The target was a carrier domain-containing protein from Vallitalea guaymasensis, and the binder was an antibody Fv. The site was a hydrophobic surface of helices and loops, edged with charged residues. Every structure here was computed, as was every verdict on whether binding rose, fell or held; nothing was measured.

Target sequence: MTDNNIKEQIVNLINTVKGINLKEEDYDEHLFSSKIDLSPRDLVYVFLKIEELFKTKIPEENIINEDFITINKITEIVSSVR

Starting design: VH: EVQLVESGGGLIQPGGSLRLSCAASGLTFIVFVSSWVRQAPGKGLEWVSVILFFFLTEYADSVKGRFTISRDNSKNTLYLQMNSLRAEDTAVYYCARFNMFLYSWGQGTLVTVSS VL: DIQMTQSPSSLSASVGDRVTITCQASQDIRDELNWYQQKPGKAPKLLIYDADQLQTGVPSRFSGSGSGTDFTFTISSLQPEDIATYYCQQWYGSPWTFGQGTRLEIK

Folding the sequences together gives this model.
């Protein structure tokens, strides 16, 4: 339940930033892939907006370990640090 | 106040190697974009390399396979390992680092590749 | 590669003049274009980000506009300290290319 709410908000954020409509089949897609195609600035905005939305600080370890790269992985990070 | 200080430039022969460093002082936030930009004498700015989120790296075609960008997360220091240097790599090398609250350039360090 | 073409390559103007520099991208880059000022012997300095956003601490005489492929940088009333070379850079896609620069001199 909580993970689904978190995921929905993350999907809505990315959809708004890129003007797209992501589907569940896209939730394991790499954010830099041609399907989603986030620019570096888009990714920075999304990261900072997620910290604001969920009132949290995403651990640097999760970024270093390449965990902040798909919608599903980002949802796992946010769920674990709340 | 955040300051960026490059070091490691100098005179080197073609085929040689150098490692540039860009040390940040006063930085307490995650820096999402770290970039190297170079400027050959009398020429314009040329993007060289970027590292995004500590690990996503990109390189200009002219340096791919010869240069490696990296960072030391514990020291907030950005590196550029330059191998197989060529005369056309002669330039002032600047680091630039930014996020939503910070956009800074270092002062530059000169690399001269000459026989 | 996204090509960034600045015009003019150089210009000379008087103090108080309105100065306009353009930058054209070879493809749509949305608004992901920055403008930098580089004074002789100094590092570049960001003036405008995201095409039209003024960086904190930059005088209001500097402005930018445009989206897509055509971008304009303006100095509304040129000052002596504005002697510099101006560059645009796109952040839409790799390689993150600069324009060739516009050298601005004051008569």
């Amino acid at each position: 339940m909580t993970d689904n709410n978190i995921k929905e908000q993350i999907v809505n954020l990315i959809n708004t930033v890129k003007g797209i409509n992501l589907k569940e089949e896209d939730y394991d897609e790499h954010l830099f892939s041609s399907k989603i195609d986030l620019s570096p600035r888009d990714l920075v905005y999304v990261f900072l907006k997620i910290e604001e939305l969920f009132k949290t600080k995403i651990p640097e370890e999760n970024i270093i370990n390449e965990d902040f790269i798909t919608i599903n992985k980002i949802t796992e990070i946010v769920s674990s640090v709340r | 106040e955040v300051q960026l200080v490059e070091s490691g430039g100098g005179l080197i022969q073609p085929g040689g190697s150098l490692r540039l460093s860009c040390a940040a002082s006063g930085l307490t936030f995650i820096v999402f974009v770290s970039s190297w930009v170079r400027q050959a004498p009398g020429k314009g700015l040329e993007w060289v390399s970027v590292i995004l989120f500590f690990f996503l790296t990109e390189y200009a075609d002219s340096v791919k396979g010869r240069f490696t960008i990296s960072r030391d997360n514990s020291k907030n220091t950005l590196y550029l390992q330059m191998n197989s240097l060529r005369a056309e790599d002669t330039a002032v090398y600047y680091c630039a680092r930014f996020n939503m609250f910070l956009y800074s350039w270092g002062q530059g360090t000169l690399v001269t590749v000459s026989s | 590669d996204i090509q960034m073409t600045q015009s003019p390559s150089s210009l000379s103007a008087s103090v108080g003049d309105r100065v306009t520099i353009t930058c054209q991208a070879s493809q749509d880059i949305r608004d992901e274009l920055n403008w930098y000022q580089q004074k002789p012997g100094k590092a570049p300095k960001l003036l405008i980000y995201d095409a039209d956003q003024l960086q904190t601490g930059v005088p209001s005489r500097f402005s930018g506009s445009g989206s897509g492929t055509d971008f304009t940088f303006t100095i509304s009333s040129l000052q002596p300290e504005d002697i510099a070379t101006y560059y645009c850079q796109q952040w839409y896609g790799s390689p993150w290319t600069f324009g060739q620069g516009t050298r601005l001199e004051i008569k």

Numbering runs sequentially along each chain. Binder residues are marked VH or VL, and unmarked residues are the target's. At the start, VH covered the patch around Val44, Phe47 and Ile63, while VL faced Arg41. Each step mutated the incumbent, the best design so far.

## Step 1

The mutations were VH F32L, L52V and F54A. VH Phe32 had touched Val44, Phe47 and Leu48; VH Leu52, Phe32 and Pro40; and VH Phe54, Glu60, Ile63 and Ile64. Much tighter binding was computed, and the trio became the incumbent. VH Leu32 added Ile63, VH Val52 kept Pro40, VH Ala54 kept Ile64, and framework VH Arg71 formed a salt bridge with Glu60. Smaller side chains probably let the loops settle better.

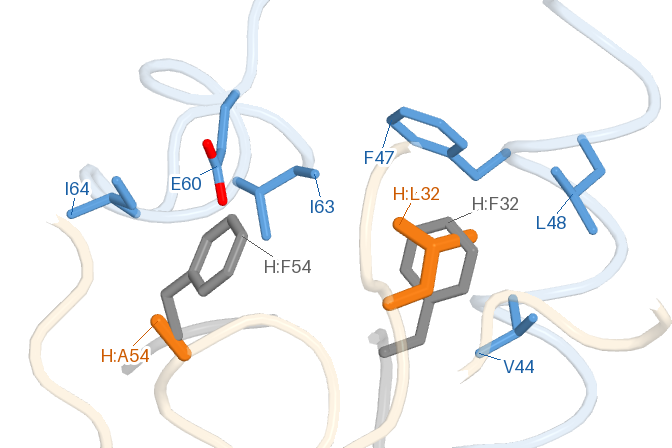
VH F32L and F54A near Val44, Phe47, Ile63 and Ile64, with old side chains gray, new ones orange and target residues blue. These views use one predicted model apiece and draw its polar contacts as dashes; the text goes by what most predictions agree on, which may be fewer bonds.

## Step 2

VH F53A and L56V were combined. VH Phe53 had rested against Leu43, Val44, Phe47, Ile63 and Phe68, and VH Leu56 against Phe32 and Pro40. The pair was predicted to make the Fv bind far worse. No reliable binding arrangement emerged, plausibly because alanine left the hydrophobic center unfilled.

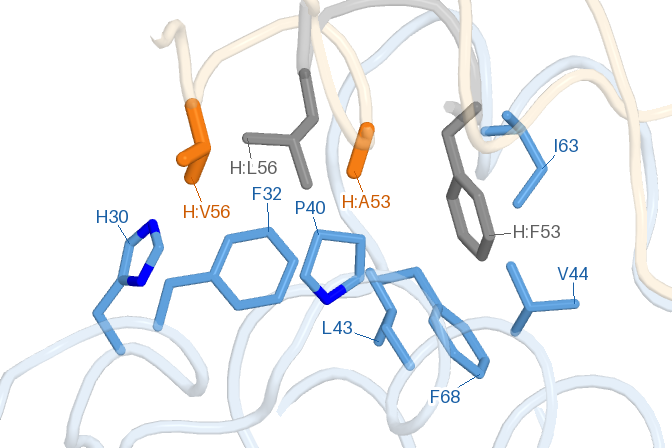
VH F53A and L56V with Phe32, Leu43, Ile63 and Phe68.

## Step 3

This step made VH F53L, F55H and L56I, replacing the central ring, a contact with Glu66, and packing against Phe32 and Pro40, respectively. Carrying these, the binder formed a weaker modelled interaction than the incumbent. VH His55 hydrogen-bonded to the Glu66 backbone and VH Ile56 reached His30 and Ile69, but VH Leu53 missed Val44 and Phe47. Leucine may have covered too little of the patch.

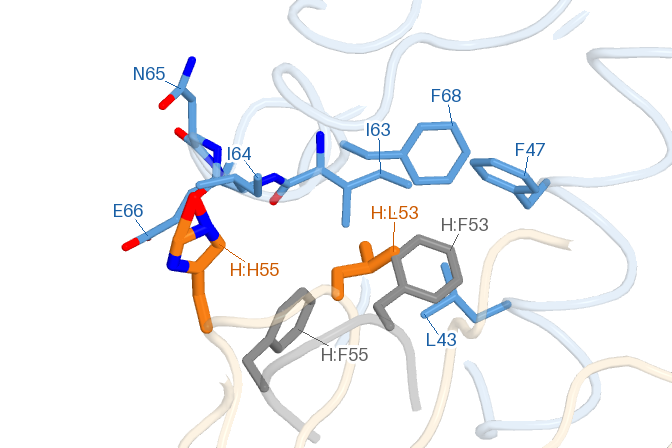
VH F53L and F55H near Leu43, Phe47, Ile63 and Glu66.

## Step 4

VH F53L and L56I returned alongside VH N99H, whose asparagine had only grazed Val44 and Leu48. In this model, the binder appeared worse at binding. VH Ile56 preserved the old contacts and VH His99 made no lasting ones, while VH Leu53 lost Val44 and Phe68, again suggesting incomplete filling.

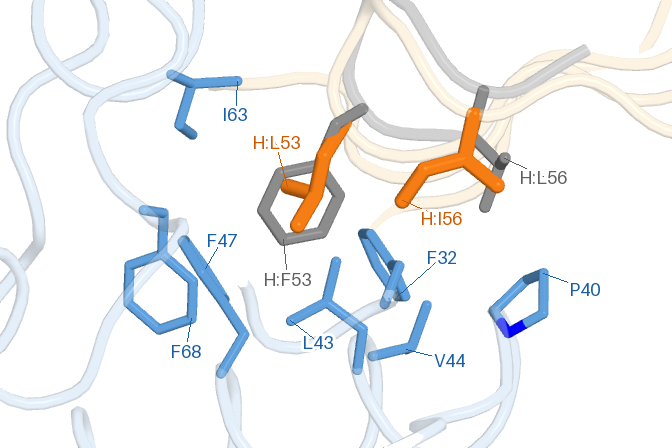
VH F53L and L56I with Phe32, Pro40, Phe47 and Phe68.

## Step 5

The mutations were VH I30V, A54G and E58I. VH Ile30 had touched Phe47, Glu60 and Ile63, VH Ala54 had met Ile64, and VH Glu58 had skimmed Pro40. Computed binding was essentially unaltered, and the incumbent stayed. VH Gly54 made a backbone hydrogen bond with Ile63 and VH Ile58 leaned on Pro40, but VH Val30 largely withdrew. Gains and losses may have cancelled.

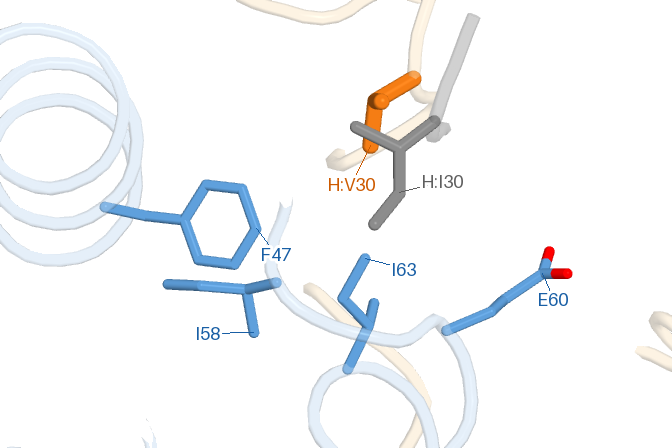
VH I30V beside Phe47, Glu60 and Ile63.

## Step 6

VH L32I and A54V altered a leucine contacting Val44, Phe47, Leu48 and Ile63 and an alanine contacting Ile64. They were expected to make the Fv bind much worse. VH Ile32 retained only Val44 and Phe47, and VH Val54 traded Ile64 for Glu66. Branching next to the backbone may have fitted poorly at either position.

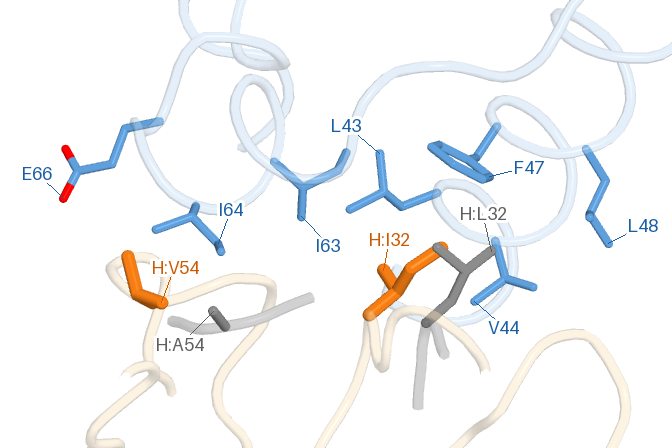
VH L32I and A54V near Phe47, Leu48, Ile64 and Glu66.

## Step 7

VH F53W, F55L and N99Y replaced the central ring, the ring against Glu66, and the asparagine near Val44 and Leu48. With them, the predicted interaction was weaker than the incumbent's. The Fv shifted: VH Trp53 held only Ile63 and Phe68, VH Leu55 scarcely reached Glu66, and VH Tyr99 found no stable partner. The larger indole perhaps seated differently.

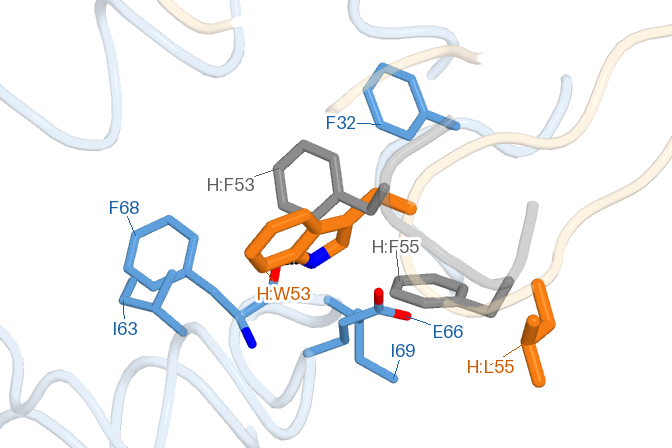
VH F53W and F55L near Ile63, Glu66 and Phe68, with the old binder overlaid on the new pose.

## Step 8

VH F53S put a small polar residue at the Phe47 and Ile63 patch, and VH E58Q neutralized a residue brushing Pro40. The model left this binder worse at binding. The Fv moved, VH Ser53 met His30 and Glu66, and VH Gln58 had no steady contact. VH Leu32 lost Val44, Phe47 and Leu48, as though the ring had anchored both loops.

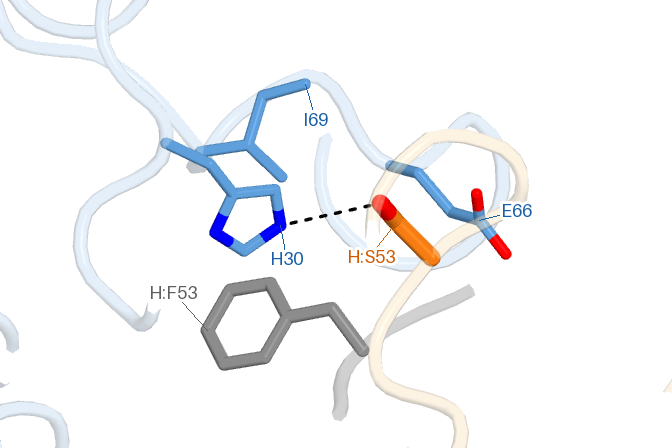
VH F53S near His30, Glu66 and Ile69, with the old binder overlaid on the new pose.

## Step 9

VH F55Y and L56I changed the residues lying against Glu66 and against Phe32 and Pro40. Tighter binding was computed, and both were carried forward. VH Tyr55 added Ile63, VH Ile56 kept Phe32, and VH Ala54 gained a backbone hydrogen bond with Ile63. Tyrosine's polar-tipped ring likely suited this mixed edge, though neither mutation was tested alone.

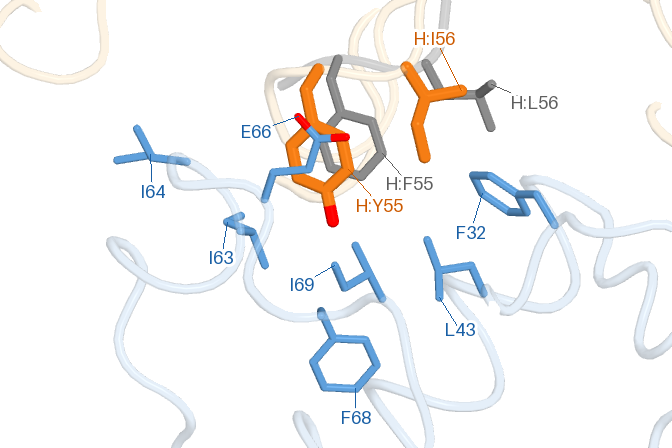
VH F55Y and L56I with Phe32, Ile63 and Glu66.

## Step 10

VH F53M and Y55H were joined by VL R30K. VH Phe53 had contacted Leu43, Phe47, Ile63 and Phe68, VH Tyr55 had touched Ile63 and Glu66, and VL Arg30 had paired with Asp42 near the like-charged Arg41. The set was predicted to bind far worse. In a displaced pose, VH Met53 met only Ile63 and Glu66, VH His55 held Glu66, and VL Lys30 lacked the salt bridge. Flexible methionine was probably a poor substitute for the ring.

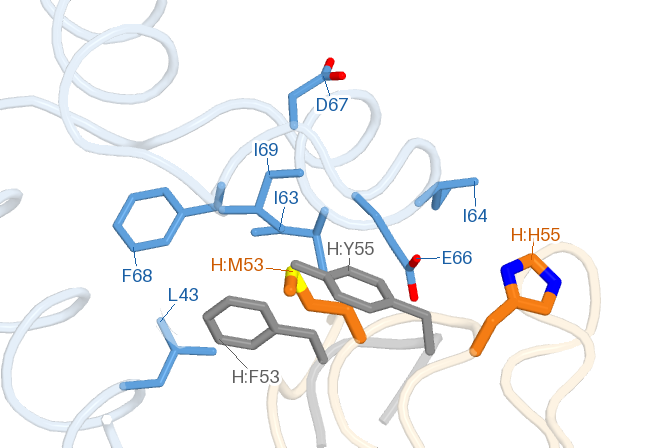
VH F53M and Y55H near Leu43, Ile63, Glu66 and Phe68.

## Step 11

VH L32F, V52I and F53W enlarged residues on the Val44–Leu48 helix, on Pro40 and at the center, respectively. The resulting modelled interaction was much weaker than the incumbent's. VH Ile52 and VH Trp53 kept their predecessors' partners, but VH Phe32 lost Leu48 and Ile63. These modest changes hardly explained so large a drop; crowding was one possibility.

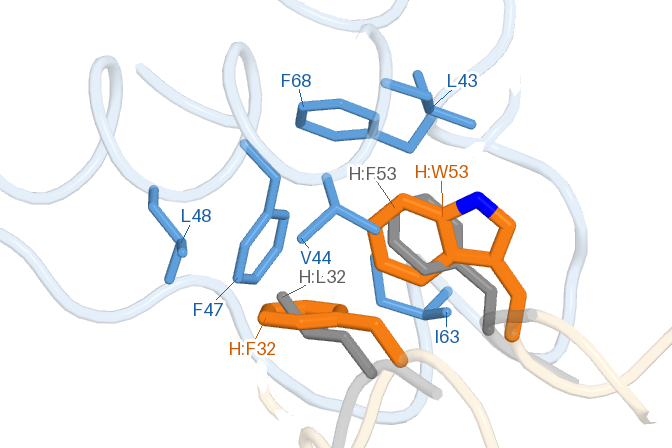
VH F53W and L32F among Leu43, Phe47, Leu48 and Ile63.

## Step 12

The mutations were VH L32Y, VH M100L and VL D31A. VH Leu32 had spanned Val44, Phe47, Leu48 and Ile63, VH Met100 had touched Val44, Tyr45 and Leu48, and VL Asp31 had grazed Arg41. In the model, the binder appeared far worse at binding. VH Leu100 kept the same partners, VL Ala31 had none, and VH Tyr32 lost Ile63. The VH Ala54 backbone bond also vanished, perhaps because tyrosine's bulk disturbed the fit.

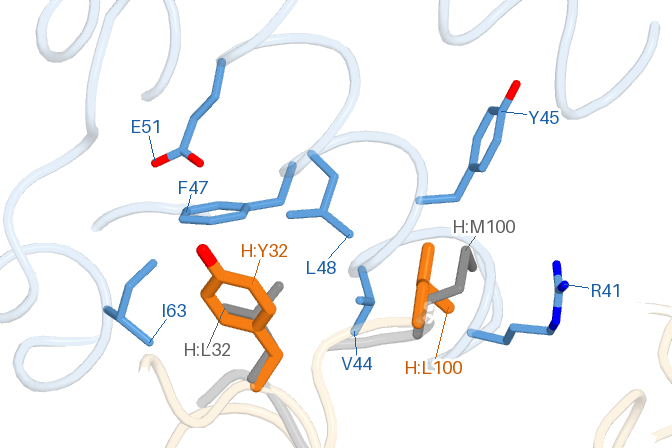
VH L32Y and M100L near Val44, Tyr45, Leu48 and Ile63.

## Step 13

VH I30R, VH V33L and VL W91D replaced residues that had touched Glu60, brushed Val44 and lain against Arg41, respectively. The calculation gave tighter binding, making this the incumbent. VH Arg30 lay on Phe47, formed a salt bridge with Glu51 and hydrogen-bonded to the Ile58 backbone. VH Leu33 covered Pro40 and Val44, VL Asp91 paired with Arg41, and VH Tyr55 gained backbone hydrogen bonding. Matched charges and fuller packing plausibly shared the credit.

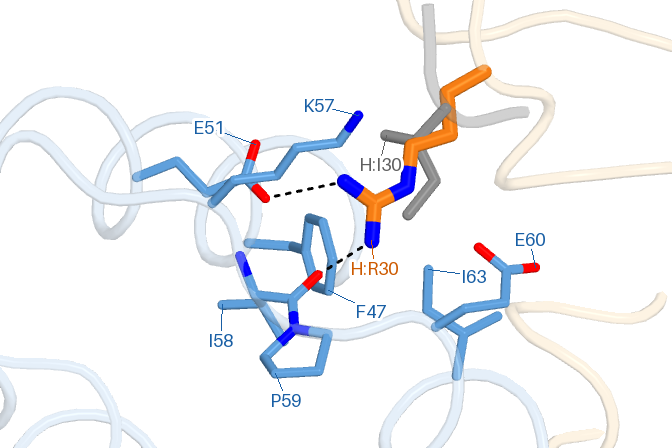
VH I30R beside Phe47, Glu51 and Ile58.

## Step 14

VH R30Y and VL D91Y altered the partners of Glu51 and Arg41, while VL R30K changed an arginine now bonded to the Val17 backbone. Together they were expected to make the Fv bind much worse. VH Tyr30 lay against Glu60, Ile63 and Ile64, VL Tyr91 merely rested on Arg41, and VL Lys30 disengaged. Packing apparently could not replace the lost salt bridges.

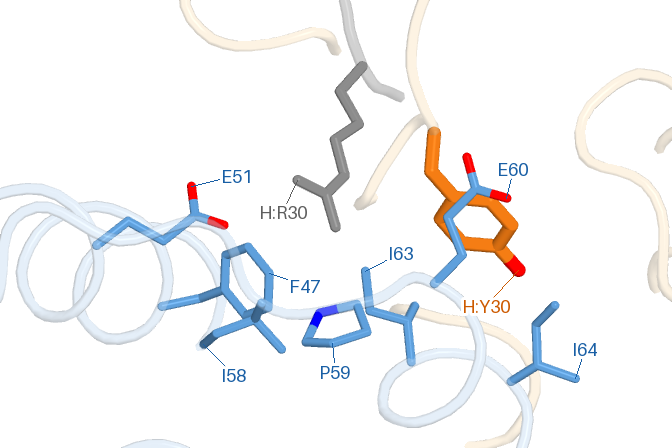
VH R30Y near Phe47, Glu51, Glu60 and Ile63.

## Step 15

This step made VH Y55E, I56H and E58D. VH Tyr55 had bonded to the Asn62 and Phe68 backbones and covered Ile63 through Glu66 plus Ile69. VH Ile56 had touched Phe32 and Leu43, and VH Glu58 had met Phe32. The predicted interaction fell far below the incumbent's. VH Glu55 retained only Glu66, VH His56 only Phe32, and VH Asp58 nothing steady. Lost packing, and an acid beside an acidic loop, were likely causes.

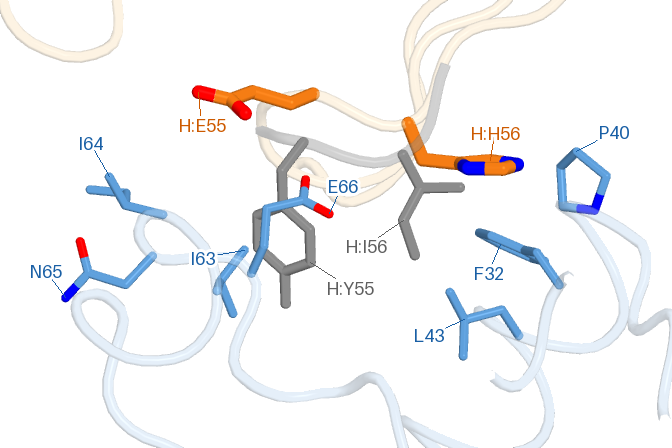
VH Y55E and I56H with Phe32, Leu43, Ile63 and Glu66.

## Step 16

VH F29P and VL S94H changed two residues without stable target contacts. In this model, the binder appeared better at binding, and both were kept. VL His94 nestled against Phe32, Ser39 and Pro40 and hydrogen-bonded to Asp37, a plausible source of the gain. VH Pro29 stayed off the target, though it may have shaped its loop.

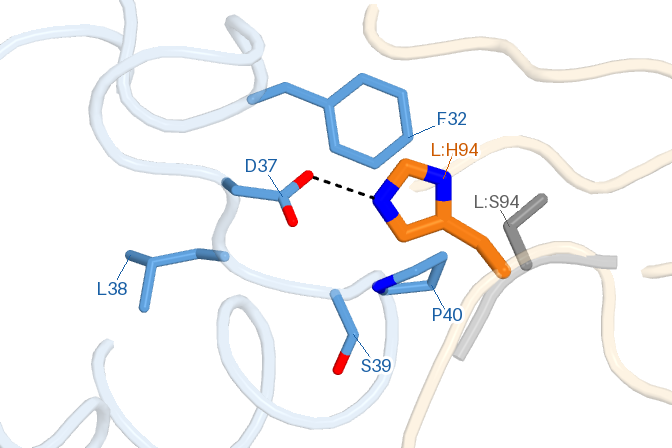
VL S94H beside Phe32, Asp37, Ser39 and Pro40.

## Step 17

VH R30F, VH V52I and VL D50Y replaced the arginine paired with Glu51, a valine on Pro40 and Leu43, and an aspartate paired with Arg41. Much weaker binding was computed. VH Phe30 touched Glu60 and Ile63, VH Ile52 exchanged Leu43 for Phe32, and VL Tyr50 only leaned on Arg41. Trading salt bridges for rings again seemed costly.

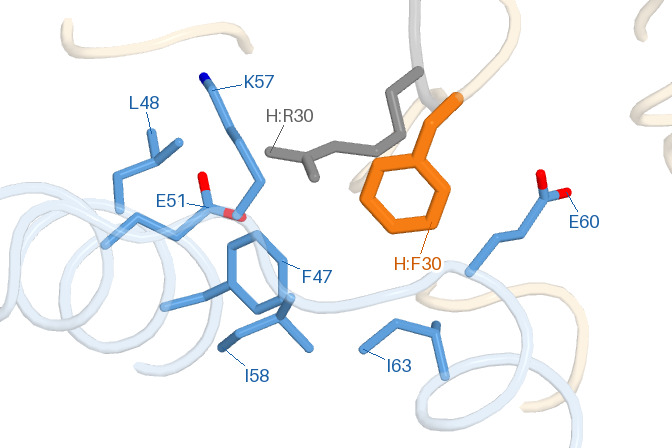
VH R30F near Phe47, Glu51, Glu60 and Ile63.

## What the predictions favored

The best design came from step 16 and combined the mutations of steps 1, 9, 13 and 16. It had a confidently modelled interface and was predicted to bind far better than the starting Fv.

Final design: VH: EVQLVESGGGLIQPGGSLRLSCAASGLTPRVLLSSWVRQAPGKGLEWVSVIVFAYITEYADSVKGRFTISRDNSKNTLYLQMNSLRAEDTAVYYCARFNMFLYSWGQGTLVTVSS VL: DIQMTQSPSSLSASVGDRVTITCQASQDIRDELNWYQQKPGKAPKLLIYDADQLQTGVPSRFSGSGSGTDFTFTISSLQPEDIATYYCQQDYGHPWTFGQGTRLEIK

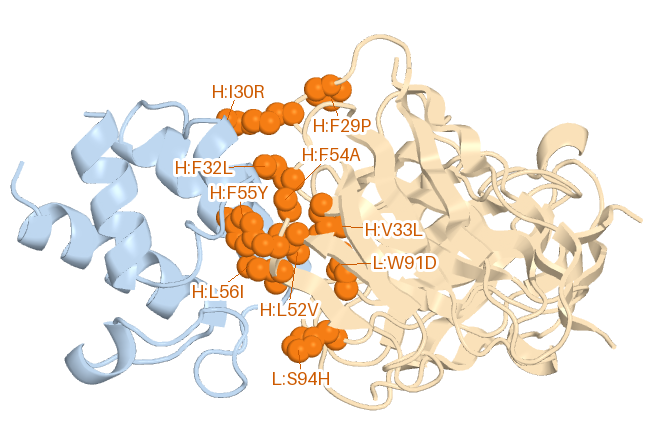
The final complex, with the target pale blue, the binder pale orange and side chains differing from the start as orange spheres.

Because mutations always came in groups, individual preferences remained inferences. At the hydrophobic center, the predictions favored phenylalanine at VH 53 against Phe47, Ile63 and Phe68, with leucines at VH 32 and 33 covering Pro40, Val44, Phe47 and Leu48. They favored compact residues at VH 52 and 54, tyrosine at VH 55 along the Asn62–Ile69 stretch, and isoleucine at VH 56 on Phe32.

At the rim they favored complementary polar groups: arginines at VH 30 and 71 for Glu51 and Glu60, acids at VL 32, 50 and 91 around Arg41, and histidine at VL 94 for Asp37. They argued against replacing VH Phe53, putting aromatic or beta-branched residues at VH 32, placing an acid at VH 55, and exchanging the rim's salt bridges for aromatic packing.